# Reshaping a minibinder against a DUF4183 protein

The target is a DUF4183 domain-containing protein from Paenibacillaceae.

Target sequence: MSGHICRSDEKITYVTNDFLPQVIRPANIVPVVINLNSASNAFGIIFEPTTDTITIIKTAIYLTQFSIQISTISSPPPANPTSLLTFELLQNGETIIPSQTSFHSNHLDTAYVTSTLLPQLFHKGDKIQMVLSSPNPIPADTLLQIDFASITIFDIDL

Starting binder: MTVEEKVEKHRELHAEQFEEDKEIAKALYSIKVEAAEDPLEMVDYLIEELQGQYKGVEGKAEKGLNLGEIAALLLLKAFIEALEEIKKEVS

Predicted starting complex, target first:
């Protein structure tokens, strides 16, 4: 970063579902790709609406974090437990294991889930997706609603 | 409620995550700052750049703050605070 600093504009990108909730039903096949519809900034990435997929265009070390607000609706309410839900990022279809984030979903509950802030090397051409990869079946009388979903990607320029 | 009040409310609700994010950012930015020819100049540059990005996201949130925008603002705040801590160490 010397006296003729190259403009390093817009290092933070967030890709969101733009208030379009996603309903996940027992018939959905796991892993379920989380819908994403809008990108705020497109530095180092390309995002096409309707693809749910981020394409990396600049090889770099990125800081990544996702956030999800999820609501659980059951009819009738279950007497007991909860689905164990696991969200994760895929890089070219392969799980980024440290991104895996699990929680227990309760009836008529709204939960906010945030992943660990994770440095990750992404290569040009890499495809990044967020998925629900729950190890347990979604209960038959349960609807899950992804109220909000967001991936934040920041080129730390290391 | 203002954008700043909403962000601070969510920071308090998720304080442990915020501190964890700050700790990670501090470790990574320390590498970048220590590699710089002038560490104090690098820290000041990074803080100024991140503050600009914070204002940019904040401006977009004026018309309706969603949780993705809150998450981005909290992350930028954690980065800025991490760099401010580094600045004290290199000053």
């Amino acid at each position: 970063m010397s006296g003729h600093i190259c403009r390093s504009d817009e290092k933070i990108t967030y890709v969101t579902n733009d208030f379009l909730p996603q309903v996940i039903r027992p018939a959905n096949i796991v892993p379920v790709v989380i819908n994403l519809n809008s990108a705020s900034n497109a530095f180092g990435i390309i995002f096409e609406p309707t693809t749910d997929t981020i394409t990396i265009i600049k090889t770099a070390i990125y800081l990544t974090q996702f956030s999800i607000q999820i609501s659980t609706i059951s009819s009738p309410p279950p007497a007991n437990p909860t689905s164990l839900l696991t969200f994760e990022l895929l890089q070219n279809g392969e799980t980024i294991i440290p991104s895996q984030t699990s929680f227990h979903s309760n009836h008529l509950d709204t939960a906010y889930v945030t992943s660990t802030l994770l440095p990750q090397l992404f290569h040009k051409g890499d495809k990044i997706q967020m998925v629900l990869s729950s190890p347990n079946p979604i209960p038959a009388d349960t609807l899950l609603q992804i109220d909000f979903a967001s991936i934040t990607i920041f080129d730390i320029d290391l | 409620m203002t954008v700043e009040e909403k962000v601070e409310k969510h920071r308090e609700l998720h304080a442990e995550q915020f501190e964890e994010d700050k700790e990670i950012a501090k470790a990574l930015y320390s590498i970048k700052v220590e590699a710089a020819e002038d560490p104090l100049e690098m820290v000041d540059y990074l803080i100024e750049e991140l503050q600009g990005q914070y204002k940019g996201v904040e401006g977009k949130a004026e018309k309706g703050l969603n949780l993705g925008e809150i998450a981005a603002l909290l992350l930028l705040k954690a980065f800025i605070e991490a760099l401010e801590e580094i600045k004290k160490e290199v000053s």

All structures and outcomes here are computed predictions, and none has been checked by experiment.

## Step 1

What does L67F, an aromatic ring in the binder's helix 4, do to the design? It ranks higher and becomes the template. Leucine touched the target's Gln69 and Phe148. Phenylalanine keeps Phe148 and trades Gln69 for Ser67, Tyr112, Ala149 and Ser150, so the broad ring probably covers this patch of strands better.

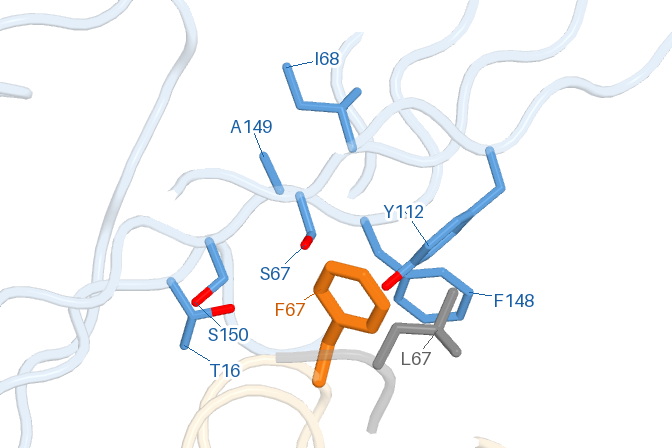
L67F near the target's Tyr112 and Phe148, with the old side chain gray, the new one orange and target residues blue. Here and below, any dashes link polar atoms that lie close in one sampled model; only those that persist from model to model count as bonds in the text.

## Step 2

How does the polar trio H14Q+D21N+K55R fare? It ranks lower and is dropped. In helix 2, Asn21 keeps aspartate's hydrogen bond to the target's Gln65 and adds contact with Leu117. Loop residue 14 stays against the target's Tyr112 and gains a hydrogen bond to Thr114, while position 55 has no lasting contact either way. These contacts do not explain the decline.

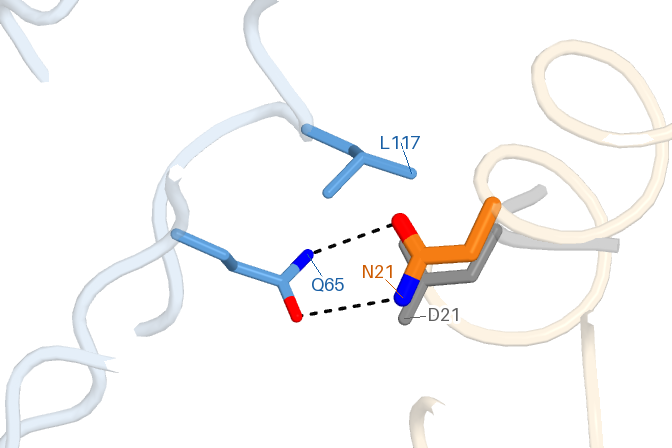
D21N beside the target's Gln65 and Leu117.

## Step 3

What if helix 3 loses a charge and gains bulk through E49Q+G52L? The variant ranks lower, so the template stays. Glu49 only grazed the target's Ser8, and neither new side chain holds a contact. Elsewhere, the binder's Phe67 loses the target's Ala149, but the cause of the drop is unclear.

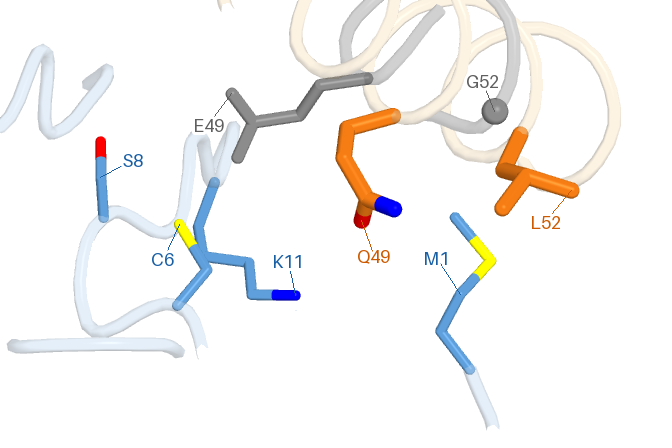
E49Q+G52L with the target's Ser8 and Lys11.

## Step 4

Can the binder give up lysines in helices 2 and 3, as in K32Y+K60S? This pair ranks lower and is set aside. Lys32 hydrogen-bonded to the backbone of the target's Asp157; tyrosine lies against Ile156 and Leu158 without that bond. Position 60 is marginal before and after. The lost bond may matter, as may removing positive charge opposite an acidic target.

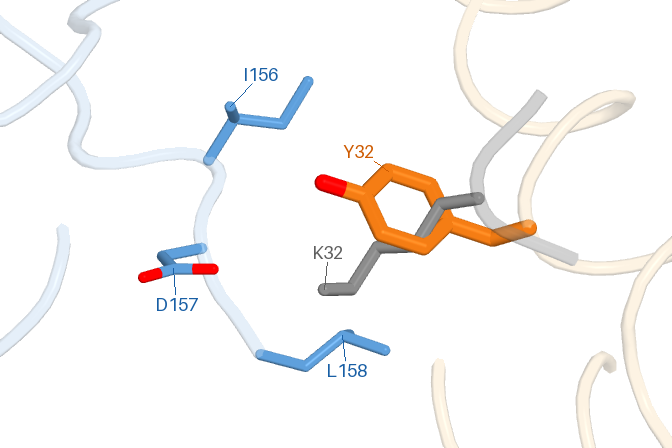
K32Y by the target's Ile156, Asp157 and Leu158.

## Step 5

Where does M42E+E69S+A71Q leave the design? It ranks higher, and all three mutations enter the template. In helix 4, Ala71 only brushed the target's Thr152, whereas the longer glutamine hydrogen-bonds to Ser67 and Tyr112. Its amide suits those hydroxyl-bearing residues, a plausible though not isolated source of the gain. Position 69 still touches the target's Tyr14, and position 42 makes no lasting contact. The binder's Gly68 also gains a backbone hydrogen bond to the target's Thr16.

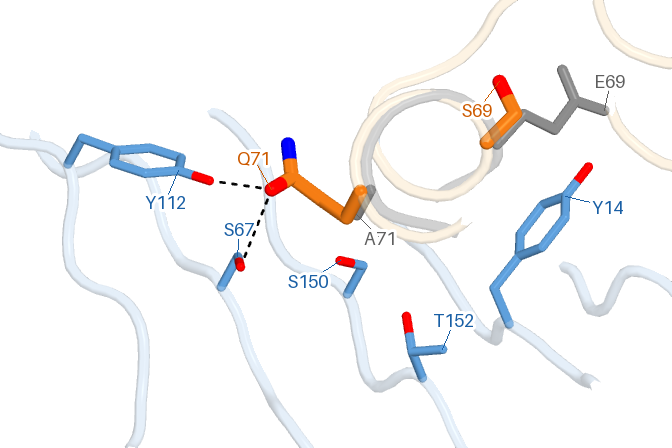
A71Q and E69S with the target's Tyr14, Ser67 and Tyr112.

## Step 6

Does D21N behave differently as part of D21N+L50I? This time the design ranks higher, and both mutations are kept. Asn21 again bonds to the target's Gln65 and touches Leu117, a greasy neighbor that may prefer a neutral amide. Ile50 in helix 3 retains leucine's contact with the target's Phe154, which the binder's Leu76 now reaches too. Given step 2, D21N cannot be credited alone.

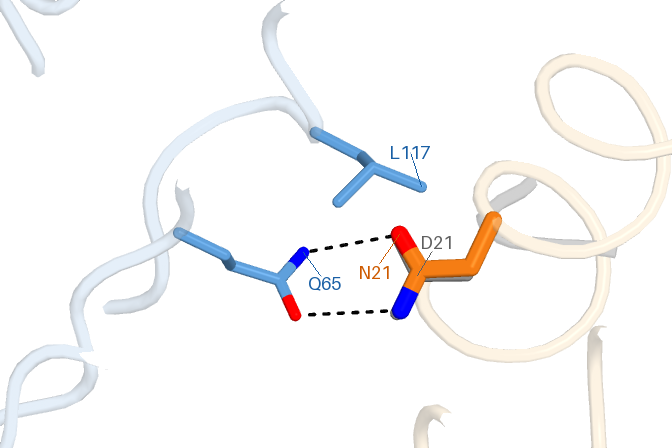
D21N with the target's Gln65 and Leu117.

## Step 7

What comes of adding arginines with E49R+L75R? The result ranks lower and is discarded. Glu49, which in this template forms a salt bridge with the target's Lys11, gives way to a like charge, albeit one that bonds to nearby backbone. In helix 4, Arg75 trades leucine's contact with the target's Leu117 for hydrogen bonds to Gln65, Ser67 and Thr152. These may not repay the repulsion and the cost of burying a charge.

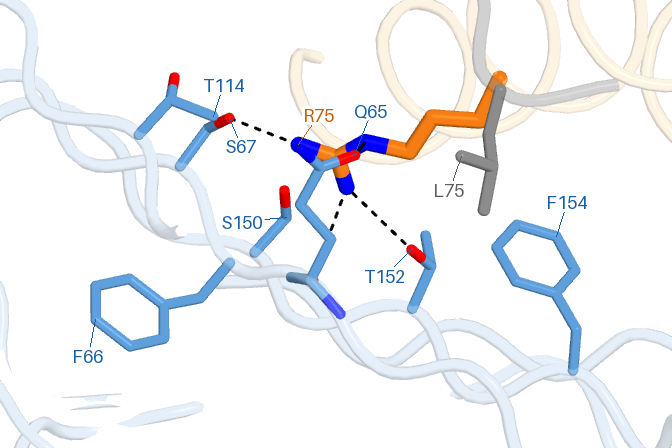
L75R among the target's Gln65, Ser67, Thr152 and Phe154.

## Step 8

Is there room for the rings of Q53H+F79W? The design ranks far lower, and neither is kept. In helix 3, Gln53 hydrogen-bonded to the backbone of the target's Asp9; histidine bonds to that of Ser8 instead. In helix 4, Trp79 keeps phenylalanine's partners, the target's Leu63, Leu117 and Phe154, and adds Ile156. The binder's Leu28 and Tyr29 both lose Ile156, suggesting that tryptophan crowds them out.

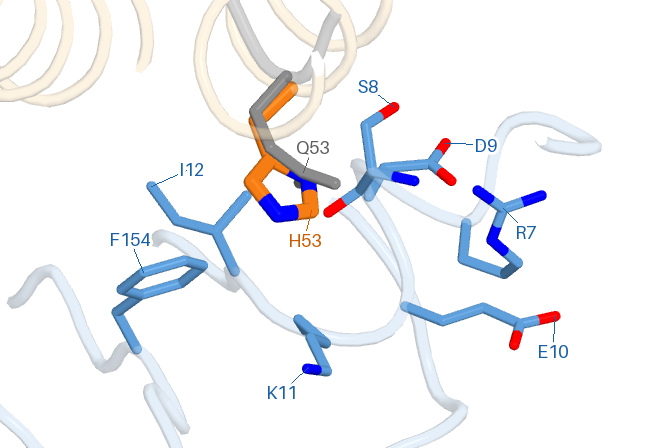
Q53H beside the target's Ser8, Asp9, Lys11 and Ile12.

## Step 9

How about E49F+Q53E+L75N, spanning helices 3 and 4? It ranks far lower and goes no further. The binder cannot be placed reliably, so the new contacts are unknown. The mutations remove the charged partner of the target's Lys11, put an acid where glutamine met Asp9 and Glu10, and make Leu117's hydrophobic partner polar. Any of these could contribute.

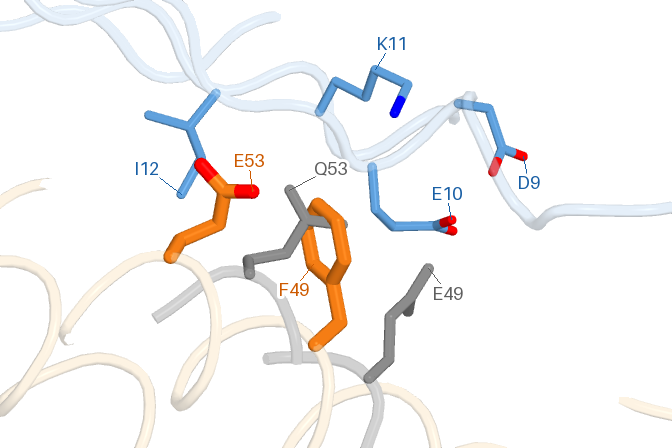
Q53E and E49F with the target's Asp9, Glu10 and Lys11.

## Step 10

What happens when A72M alone lengthens a side chain in helix 4? The design ranks far lower, and alanine stays. Alanine rested against the target's Tyr14. Methionine also reaches Ile12 and Thr152, but the binder's Leu76 loses Ile12. The helix probably sits too close to the strands here to accept extra bulk without disturbing neighbors.

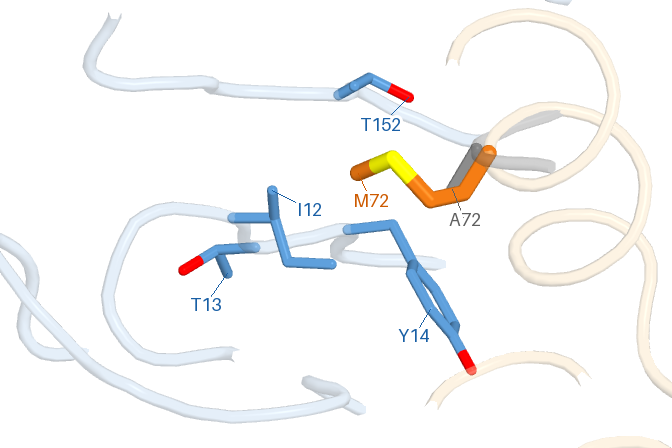
A72M with the target's Ile12, Tyr14 and Thr152.

## Step 11

And if two small residues of helix 4 grow together, in G68Q+A72Y? This variant also ranks far lower and is dropped. The backbone hydrogen bond at position 68 shifts from the target's Thr16 to Tyr14, and Tyr72 touches the same residues as methionine did. Farther off, the binder's His14 and Gln17 lose the target's Tyr112 and Thr114, as though the added bulk tilts the binder.

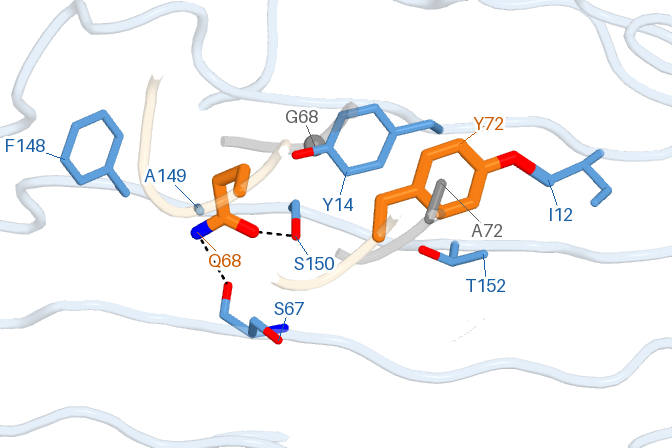
G68Q+A72Y with the target's Ile12, Tyr14, Phe148 and Ser150.

## Step 12

Will the target take the more hydrophobic surface of K32N+N66F+S69L? The combination ranks far lower, leaving the template unchanged. No trustworthy complex emerges. Previously, Lys32 bonded to the backbone of the target's Asp157, loop residue Asn66 touched Asp18, and Ser69 touched Tyr14. Phenylalanine seems a poor neighbor for an aspartate, but the effects cannot be separated.

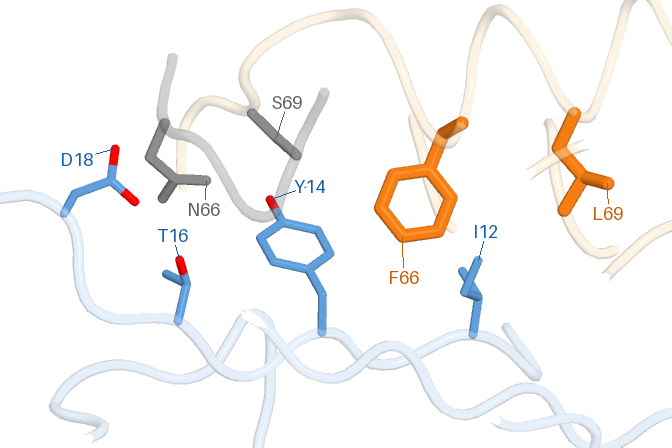
N66F and S69L near the target's Tyr14 and Asp18, with the variant laid onto the earlier design's pose.

## Step 13

What follows from Q17E+Q53A+F67Y, one mutation each in helices 2, 3 and 4? The design ranks far lower and is not retained. Glu17 adds a hydrogen bond to the target's Thr114, but Ala53 gives up glutamine's hold on Asp9, Glu10 and Lys11. Tyr67 keeps the target's Tyr112 and Phe148 while losing Ser67, Ile68, Ala149 and Ser150, perhaps because its hydroxyl stops the ring from settling.

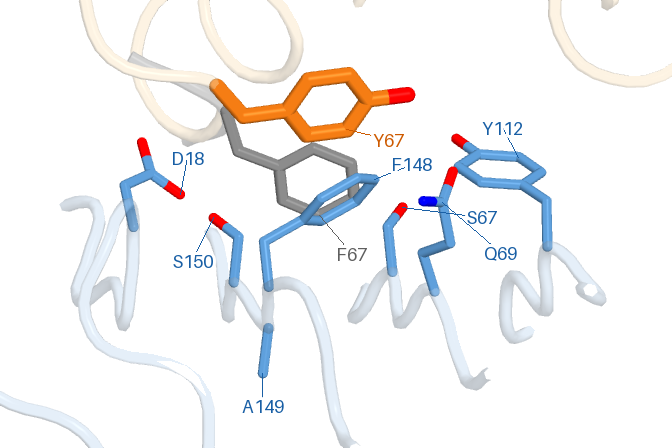
F67Y by the target's Ser67, Tyr112 and Phe148.

## Step 14

Suppose leucine returns to position 67 within H14F+E49K+F67L: what then? The variant ranks far lower, so Phe67 remains. Leu67 holds only the target's Phe148, consistent with step 1, and the binder's Gln71 loses its bond to Tyr112. Lys49 finds a salt bridge with the target's Asp157 but brings a like charge near Lys11. Phe14 touches Tyr112 just as histidine did.

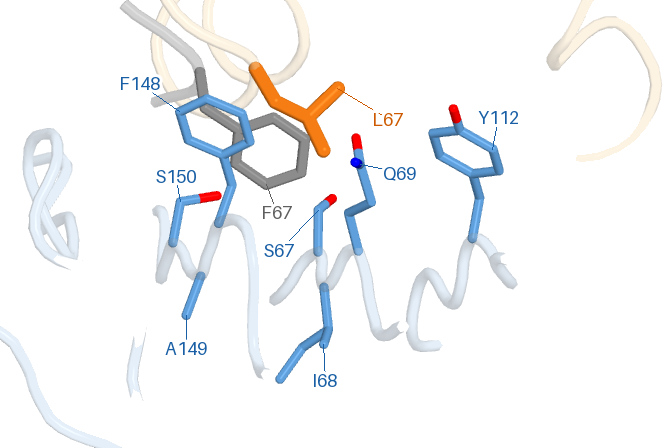
F67L with the target's Tyr112, Phe148, Ala149 and Ser150.

## Step 15

How do two hydrophobic swaps and a loop arginine, I24V+I50M+N66R, compare with the template? They rank far lower and are discarded. The predicted placement is too uncertain to read contacts from. Ile24 in helix 2 had met the target's Leu117, Ile50 its Phe154, and Asn66 its Asp18. Even conservative swaps may upset a snug fit, though the arginine could equally be responsible.

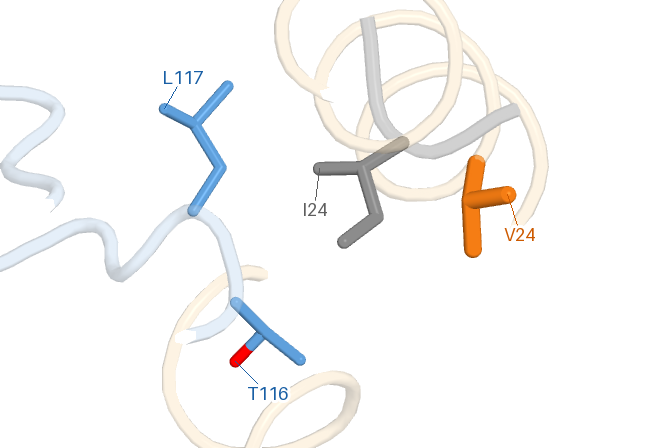
I24V beside the target's Thr116 and Leu117.

## Step 16

What about modest size changes along helix 4, with G68S+A72S+L76V? The design ranks far lower, and the template stands. Ser68 bonds to the target's Asp18 instead of Thr16, and Ser72 adds a hydrogen bond to Thr152. Meanwhile Val76 keeps the target's Ile12 but loses Phe154, and Phe67 slips off Ala149 and Ser150. The new polar bonds apparently do not offset looser packing.

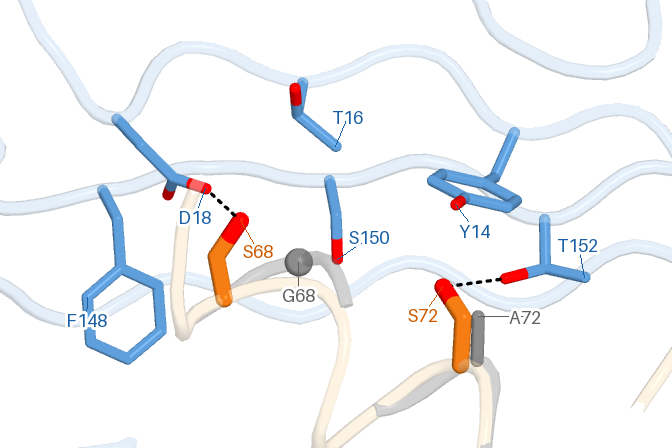
G68S and A72S with the target's Thr16, Asp18 and Thr152, with the old binder laid onto the new pose.

## Step 17

Does reshaping hydrophobic side chains with L28M+I50Y+F67I change the standing? It ranks far lower and is left behind. Met28 in helix 2 keeps the target's Leu63 and Ile156, and Tyr50 keeps Phe154, but Ile67 retains only Phe148 from the patch the ring covered. The binder's Tyr29 and Lys32 also lose the target's C-terminal end, so several losses may add up.

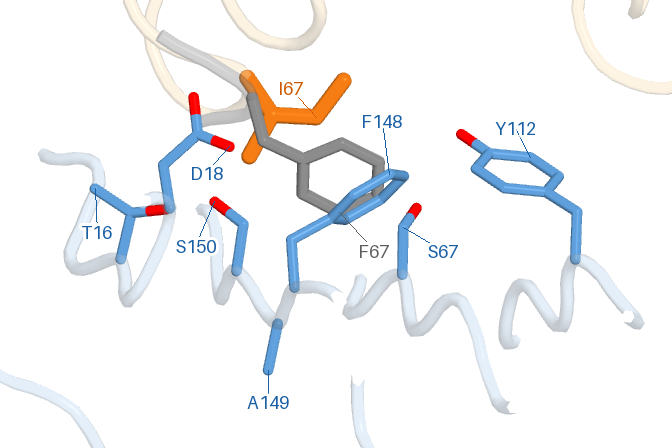
F67I near the target's Asp18, Tyr112 and Phe148.

## What the target wants

The best design is the template from step 6, carrying D21N+M42E+L50I+L67F+E69S+A71Q. It ranks far higher than the start, and its interface is predicted with confidence.

Final binder: MTVEEKVEKHRELHAEQFEENKEIAKALYSIKVEAAEDPLEEVDYLIEEIQGQYKGVEGKAEKGLNFGSIQALLLLKAFIEALEEIKKEVS

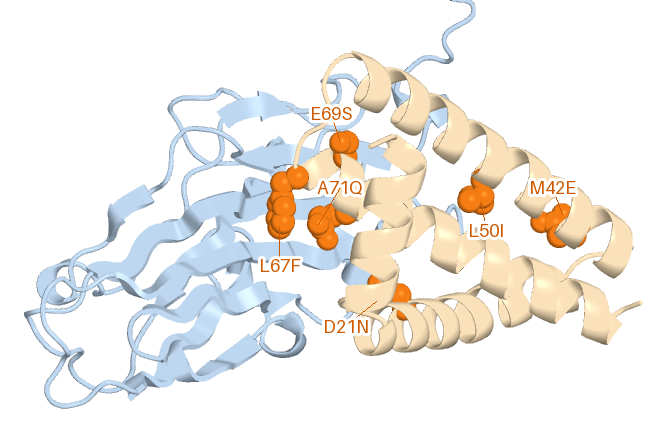
The final complex, with the target pale blue, the binder pale orange and side chains that differ from the start as orange spheres.

The predictions favor phenylalanine at binder position 67, spread over the target's Tyr112 and Phe148 to Ser150, and small residues at 68 and 72, close to Thr16 and Tyr14. Single mutations support Phe67 and Ala72; the other preferences are inferred from combinations.

The binder's Ile24, Leu28, Ile50, Leu75, Leu76 and Phe79 supply closely fitted hydrophobic cover for the target's Ile12, Leu63, Leu117, Phe154 and Ile156. Around them, the models favor amides at 21, 53 and 71, facing the target's Gln65, Asp9 backbone, and Ser67 and Tyr112, respectively. They also favor an acid at 49 opposite Lys11 and a lysine at 32 reaching the Asp157 backbone.

They disfavor extra bulk at 68, 72 or 79, positive charge at 49, polar residues at 75, and leucine, isoleucine or tyrosine at 67. New contacts tend to disappoint when they displace those already in place.